# Reading an antibody interface, substitution by substitution

The target is a ketosteroid isomerase-like protein from Longispora: MSDILETIDTLYAALDARDGDAMAACYHPEARFRDPLFDLRGAEIGAMWRMLTSRSEDLRAEVSDIRVTGDTKALAHWTARYTFGQRPVVNEVRAAYRFADDARIIDHVDAFDLTYWAGQALGGIPALVTRMPGGAGLLRRKVRRQLDAHMAQSGE

The starting binder is an antibody Fv: VH: QVQLVQSGSELKKPGASVKVSCKASGYSFRRFFMNWVRQAPGQGLEWMGWILTLIGRPTYAQGFTGRFVFSLDTSVSTAYLQISSLKAEDTAVYYCARMNTSRWFTRDDVDDRDVWGQGTTVTVSS VL: DIQMTQSPSTLSASVGDRVTITCRASQSIIDELAWYQQKPGKAPKLLIYKASSLQSGVPSRFSGSGSGTEFTLTISSLQPDDFATYYCQQPFSKPYTFGQGTKLEIK

Modelled complex:
Amino acid sequence: MSDILETIDTLYAALDARDGDAMAACYHPEARFRDPLFDLRGAEIGAMWRMLTSRSEDLRAEVSDIRVTGDTKALAHWTARYTFGQRPVVNEVRAAYRFADDARIIDHVDAFDLTYWAGQALGGIPALVTRMPGGAGLLRRKVRRQLDAHMAQSGE
Amino acid sequence: QVQLVQSGSELKKPGASVKVSCKASGYSFRRFFMNWVRQAPGQGLEWMGWILTLIGRPTYAQGFTGRFVFSLDTSVSTAYLQISSLKAEDTAVYYCARMNTSRWFTRDDVDDRDVWGQGTTVTVSS
Amino acid sequence: DIQMTQSPSTLSASVGDRVTITCRASQSIIDELAWYQQKPGKAPKLLIYKASSLQSGVPSRFSGSGSGTEFTLTISSLQPDDFATYYCQQPFSKPYTFGQGTKLEIK
Repeated sequence: MSDILETIDTLYAALDARDGDAMAACYHPEARFRDPLFDLRGAEIGAMWRMLTSRSEDLRAEVSDIRVTGDTKALAHWTARYTFGQRPVVNEVRAAYRFADDARIIDHVDAFDLTYWAGQALGGIPALVTRMPGGAGLLRRKVRRQLDAHMAQSGE
Repeated sequence: QVQLVQSGSELKKPGASVKVSCKASGYSFRRFFMNWVRQAPGQGLEWMGWILTLIGRPTYAQGFTGRFVFSLDTSVSTAYLQISSLKAEDTAVYYCARMNTSRWFTRDDVDDRDVWGQGTTVTVSS
Repeated sequence: DIQMTQSPSTLSASVGDRVTITCRASQSIIDELAWYQQKPGKAPKLLIYKASSLQSGVPSRFSGSGSGTEFTLTISSLQPDDFATYYCQQPFSKPYTFGQGTKLEIK
């Protein structure tokens, strides 16, 4: 029986319950997380999930198609459904994980269509900006500043 | 046979402690939350909180952040509720439950059926 | 915390009657509403989830409806086995609060 399947299930059950502290506990203290918007290490990962889950009143998540691809590696698909401002968002995500010996996540990469997400969440003009040279970088810097502010306010 | 079996009823004096057990069988214990629900005599149901069974992380509803402690022994698939400094107002039936929360994004390949323990009556009287 | 208010608190009815129980949330819970039935000395039993989805093994005379802040449980033709206390619960936002209950009595 694989502890890594339990970790993956726990992560998304925690996300679906909007429990950022439980999500943080699924990661190794030295873990790295990357997606189209963030590149984070260690305690920053928990801070990001706490920020995102605390700001959503209606986020729901589901994980599917979990495949163990090595002794300490797995892939999955997951979906997030939520309202961003007044806009409904459905984000389809492909995930890759590597696990430490204790089955906590030590490397986590999420991939999703940033332009499609931006169109849903922000509107057509921001979506177009993400297709331009440097446009995705502007959005990444904006979300990084939001995370930094959150960490400063919460004492993380 | 998915089931939750709780320890027997307890009669206690004010100031004592009690530890209620909830043994799970027939499913993967570490994949689910374990909920605790209180029902005082003649009263409604009250969600006390839950414990994430993979890592033993409890979450308590506001009125349960003091004298109430959720814990686990995963080697025997058992959850525990401990109540310290018992008061007469703690007299109630205590349920453990694996609850189907009716979430929009439930995994199809995981058994998420609602399962309740039979309840444990704790009576606190002088 | 999201407050769940049921009405009526007690309902008297006869076998064969159609009864309706109402649950109101203090803020929108979209469709995240469950209905439980509880008989004396027994654990609660899930009847309805997501406002209108019937749990496996529950008789079709039970149905649920509503969204947002207003929800109803309907029993189309009461049977003797249906005299019990009914609770709504929101599993939308912690704490996952229950309504205060509706006792359904004979007569």

The prefixes H: and L: mark the binder's heavy and light chains, and residues without a prefix belong to the target. Numbering runs sequentially along each chain, without an antibody numbering scheme.

The site spans two helices, one carrying E6, D9, T10 and A13 and the other D21, A22 and A25. It also takes in the R18–D19 loop between them and a neighboring stretch from E57 to S64. Much of this surface is acidic, with small residues between the charges and arginines at 18 and 60.

All structures and binding outcomes here are computational estimates, and none has been measured. Each candidate is compared with the parent sequence, the best design up to that point.

## 1. H:L52R

H:L52, in CDR-H2, rests against T10 and A22. Would you label H:L52R beneficial, detrimental or neutral?

Detrimental, by prediction, so the leucine stays. The candidate yields no reliable binding pose, leaving no new contacts to inspect. A threonine and an alanine probably offer too little room, and no compensating charge, for arginine.

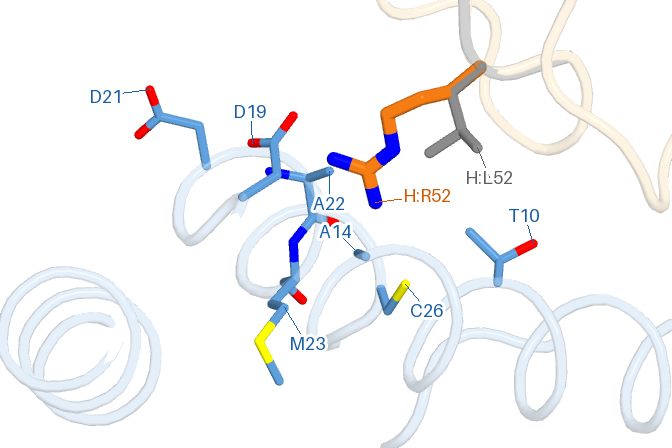
H:L52R laid onto the parent's pose near T10 and A22, with the old side chain gray, the new one orange and target residues blue. These views use one predicted model apiece and draw its polar contacts as dashes; the description keeps to bonds found in a majority of the models.

## 2. L:F92Q

L:F92, in CDR-L3, lies against E57 and D58 while its backbone hydrogen-bonds to R18. What does L:F92Q do to predicted affinity?

It lowers it, and the parent sequence stands. Again the complex cannot be modelled with confidence. Glutamine could make the same backbone bond, so the likelier loss is the broad ring, which may steady this loop against the target.

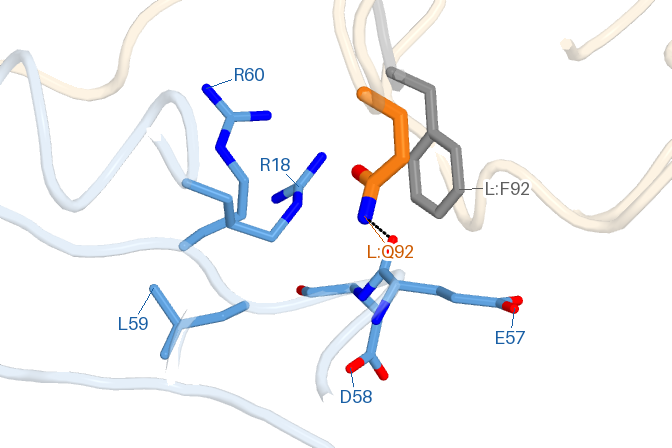
L:F92Q with target R18, E57, D58, L59 and R60.

## 3. L:K94R

Nearby, L:K94 forms a salt bridge with D19. Is the candidate with L:K94R a worse binder than its parent?

No, it is predicted to bind better, and the substitution is kept. The arginine hydrogen-bonds to the backbone of A17 and leans on D19, while H:R57 takes up a salt bridge with D19. Arginine's branched tip seems to add a backbone anchor without leaving the aspartate unpaired.

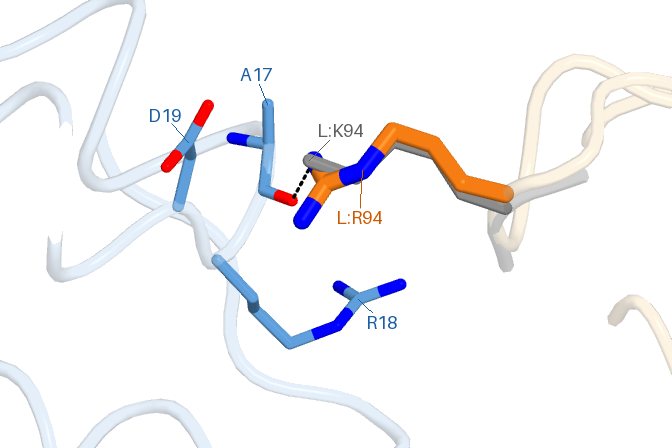
L:K94R with target A17, R18 and D19.

## 4. H:R57K

H:R57, in CDR-H2, now pairs with D19 and touches D21 and A22. If we introduce H:R57K, should we expect improvement?

No, expect no meaningful change, and the arginine stays for now. Lysine reproduces the same contacts, suggesting that either long, positive side chain can do this job.

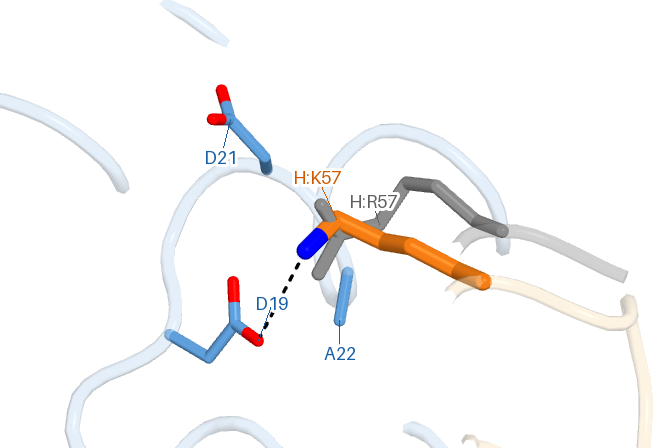
H:R57K with target D19, D21 and A22.

## 5. H:S28P

H:S28, in CDR-H1, hydrogen-bonds to E6. Is H:S28P a gain-of-affinity substitution?

No, predicted affinity is about the same, so it is not adopted. Proline has no hydroxyl and only grazes E6. The serine's bond apparently contributes little, perhaps because other CDR-H1 residues also engage that glutamate.

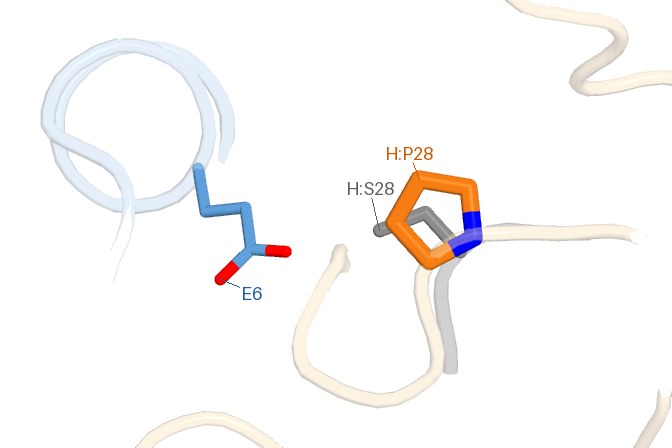
H:S28P with target E6.

## 6. H:R103E

H:R103, in CDR-H3, sat against D16 and R60 in the starting design but has no consistent target contact in the parent sequence. Is H:R103E beneficial, detrimental or neutral?

Strongly detrimental in the prediction, and it is dropped. No trustworthy pose emerges, so the reason is conjecture. Reversing the charge may bring repulsion from D16 and the generally acidic surface, or disturb the loop's shape. A residue without steady contacts can still matter.

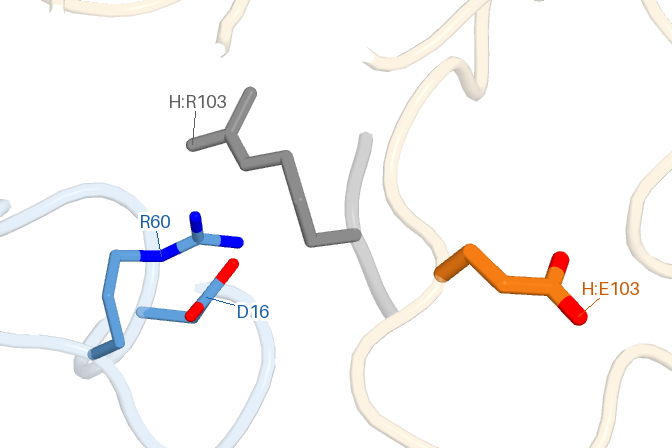
H:R103E laid onto the parent's pose, with target D16 and R60.

## 7. H:F105K

H:F105, in the same loop, also lacks a consistent target contact. What does H:F105K do to computed affinity?

It raises it, and this candidate becomes the parent sequence. The lysine merely brushes E62, and H:W104 loses its contact with A13. These contacts hardly explain the gain, though a positive charge may suit the acidic surroundings better than a greasy ring.

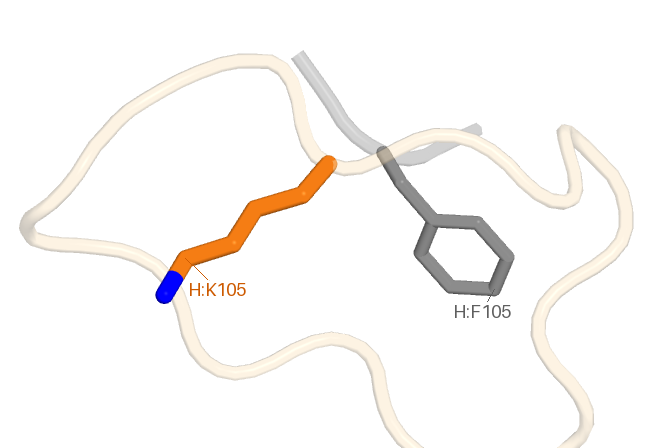
Close-up of H:F105K, with no target residue near enough to draw.

## 8. H:R31H

H:R31, in CDR-H1, touches E6 and forms a salt bridge with D9. Does H:R31H make a worse binder?

No, it is predicted to bind about as well, and the arginine stays. Histidine touches both acids and hydrogen-bonds to D9. H:F32 gains contact with D9 and A13, and H:R107 with L5. This extra packing may offset the lost salt bridge.

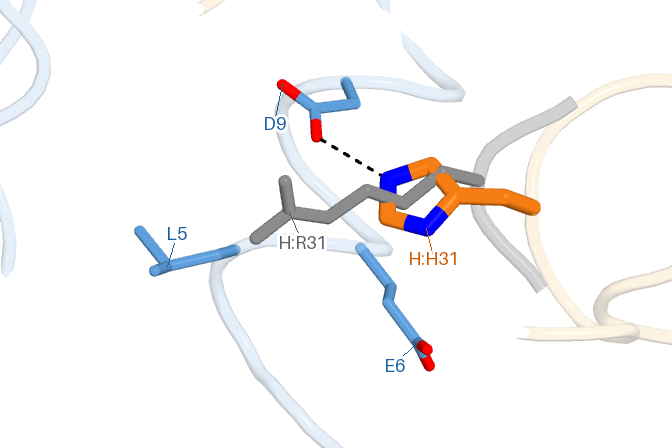
H:R31H with target L5, E6 and D9.

## 9. H:S102T

H:S102, in CDR-H3, makes only glancing contact with D16 and R60. Should we expect H:S102T to improve the binder?

Yes, improvement is expected, and threonine is carried forward. Its backbone hydrogen-bonds to R60, the backbone of H:W104 bonds to D16, and H:K105 forms a salt bridge with E62. The gain comes despite L:K50 approaching the like-charged R60. Because the new hydrogen bonds use the binder's backbone, the branched side chain plausibly helps by shaping the loop.

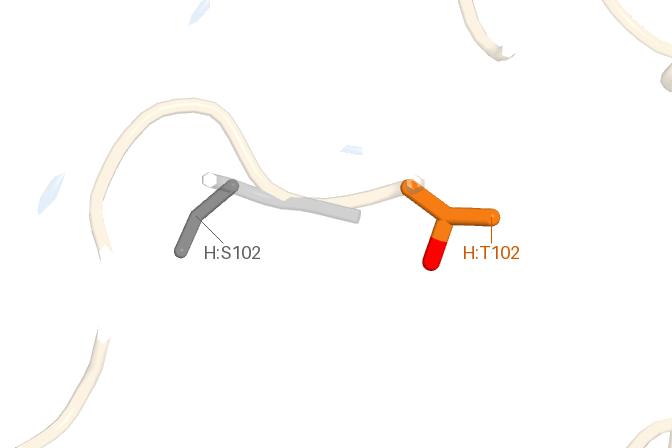
H:S102T with the parent laid onto the new pose and no target residue near enough to draw.

## 10. H:R30Y

H:R30, in CDR-H1, lies against E6 and forms a salt bridge with it. Is H:R30Y a gain-of-affinity substitution?

No, it sharply reduces predicted affinity and is discarded. Tyrosine touches M1, S2 and E6 and hydrogen-bonds to the backbone of M1, while H:S28 bonds to E6. But the salt bridge is gone, as are the backbone bonds of H:T102 and H:W104 and the tryptophan's contact with R60. Contacts at the target's probably flexible terminus seem a poor trade for a charge pair and a well-seated CDR-H3.

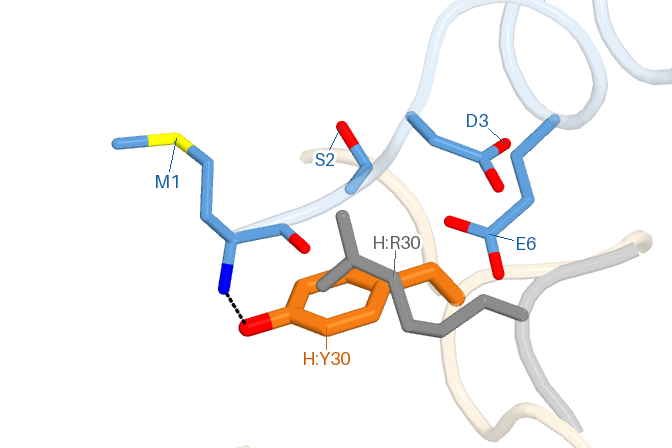
H:R30Y with target M1, S2, D3 and E6.

## 11. H:R31H

H:R31 still touches E6 and pairs with D9, but the parent sequence now carries H:T102. Which label fits H:R31H here: beneficial, detrimental or neutral?

This time it is predicted to be detrimental, so the arginine remains. Histidine makes the same contacts as before, H:S28 gains a bond to E6, and L:R94 pairs with D19. However, H:W104 loses its bond to D16 and H:K105 lets go of E62. Those interactions arrived with H:T102, so the earlier parent may simply have had less to lose.

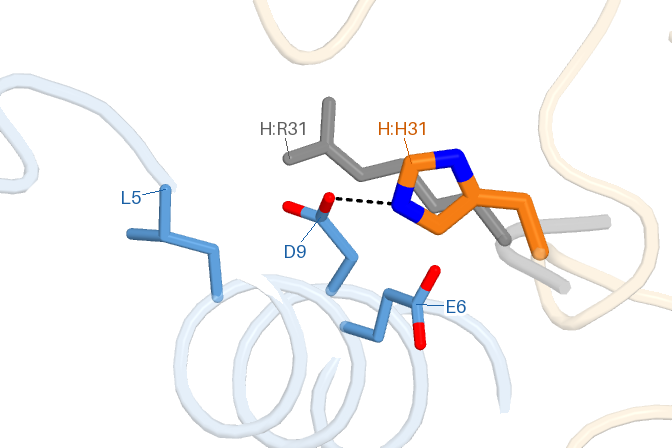
H:R31H with target L5, E6 and D9.

## 12. H:L52I, H:R57K and H:T102V

H:L52 rests on T10 and A22, H:R57 pairs with D19 and D21 and touches A22, and the backbone of H:T102 bonds to R60. What do H:L52I, H:R57K and H:T102V together do to predicted affinity?

They raise it, and all three are kept. Isoleucine only skims T10, D19 and A22, while H:I55 gains contact with A22. Lysine holds D19 and A22 but releases D21. Valine preserves the backbone bond, suggesting that threonine's hydroxyl is dispensable. H:W104 loses its bond to D16, and L:K50 no longer crowds R60, which may ease repulsion. No single substitution can take the credit, and H:R57K alone was neutral in an earlier parent.

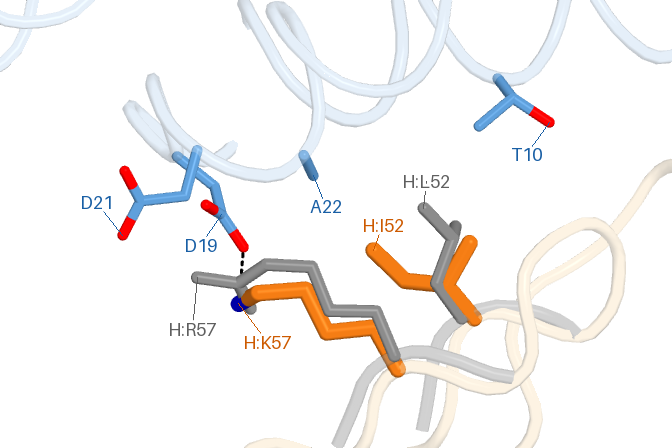
H:R57K and H:L52I with target T10, D19, D21 and A22.

## 13. H:L54G

H:L54, in CDR-H2, covers E6, T7 and T10. Is the binder worse after H:L54G?

Yes, it is predicted to bind worse, and the leucine stays. Glycine retains only a faint contact with T10. Removing the side chain probably uncovers this face of the helix and may also loosen the loop.

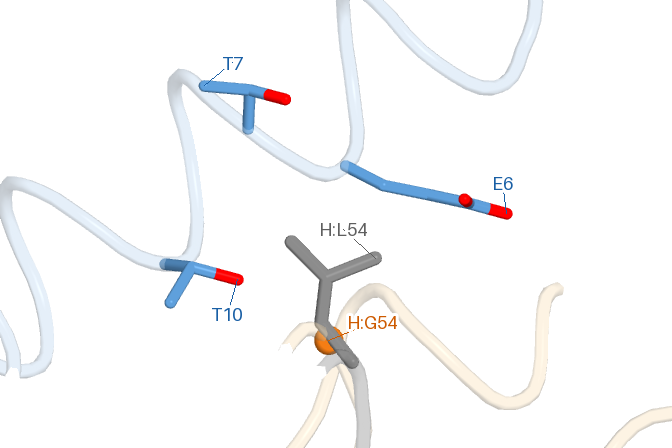
H:L54G with target E6, T7 and T10.

## 14. H:R30K

H:R30 now forms salt bridges with D3 and E6. If we introduce H:R30K, should we expect improvement?

Yes, the prediction improves, and lysine is adopted. It gives up D3 but keeps the pairing with E6 that tyrosine lost. CDR-H3 also shifts: H:K105 reaches S64 and pairs with E92, easing off its packing against E62. Meanwhile H:V102 loses its bond to R60, and H:D112 nears the like-charged E62. Positive charge appears to matter at position 30, but these mixed changes do not show why lysine outdoes arginine.

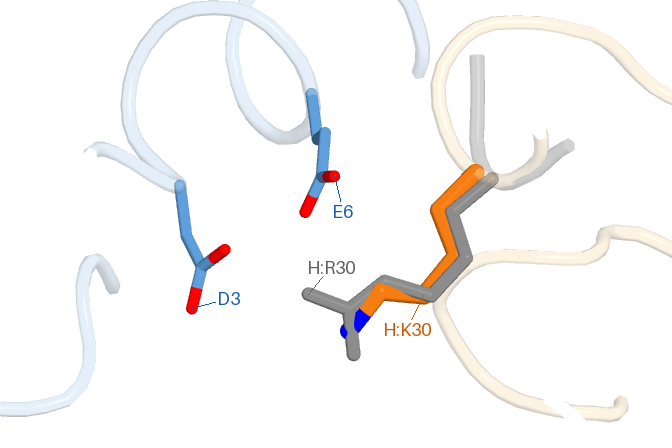
H:R30K with target D3 and E6.

## What this target wants from a binder

The best design overall is candidate 14: VH: QVQLVQSGSELKKPGASVKVSCKASGYSFKRFFMNWVRQAPGQGLEWMGWIITLIGKPTYAQGFTGRFVFSLDTSVSTAYLQISSLKAEDTAVYYCARMNTVRWKTRDDVDDRDVWGQGTTVTVSS VL: DIQMTQSPSTLSASVGDRVTITCRASQSIIDELAWYQQKPGKAPKLLIYKASSLQSGVPSRFSGSGSGTEFTLTISSLQPDDFATYYCQQPFSRPYTFGQGTKLEIK

It carries H:R30K, H:L52I, H:R57K, H:S102V, H:F105K and L:K94R. It is predicted to bind far better than the starting design, with a confidently modelled interface.

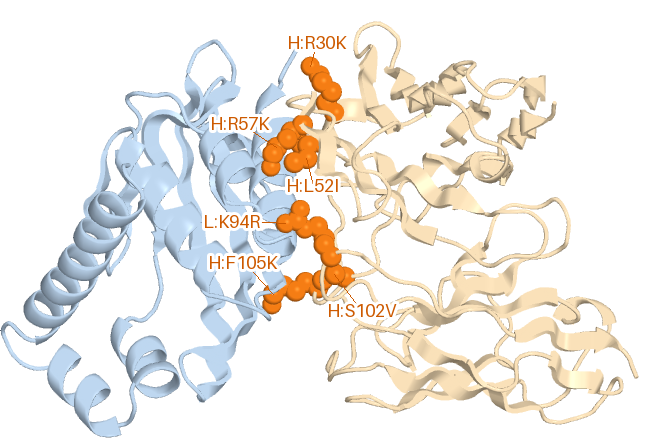
The final complex, with the target pale blue, the binder pale orange and the side chains that differ from the start shown as orange spheres.

The predictions favor positive side chains facing the target's acids: H:K30 at E6, H:R31 and H:R107 at D9, H:K57 at D19 and H:K105 near E62 and E92. Arginine is preferred at L:94, where it reaches the backbone of A17. The target's R60 takes an acidic partner, L:E32.

Between the charges, the models favor nonpolar cover: H:L54 over T10, H:I55 over A22 and A25, and an aliphatic residue at H:52. A small branched residue suits H:102, and L:F92 keeps its ring against D58. H:F33 on A13, H:W50 on A17 and H:W104 along the R60–E62 strand also carry the modelled interface, though no candidate substitutes them.

The predictions argue against arginine at H:52, glutamate at H:103, glycine at H:54, glutamine at L:92 and, once CDR-H3 is engaged, histidine at H:31. Above all, they favor keeping positive charge at H:30 and H:103, where tyrosine and glutamate bring the largest computed losses.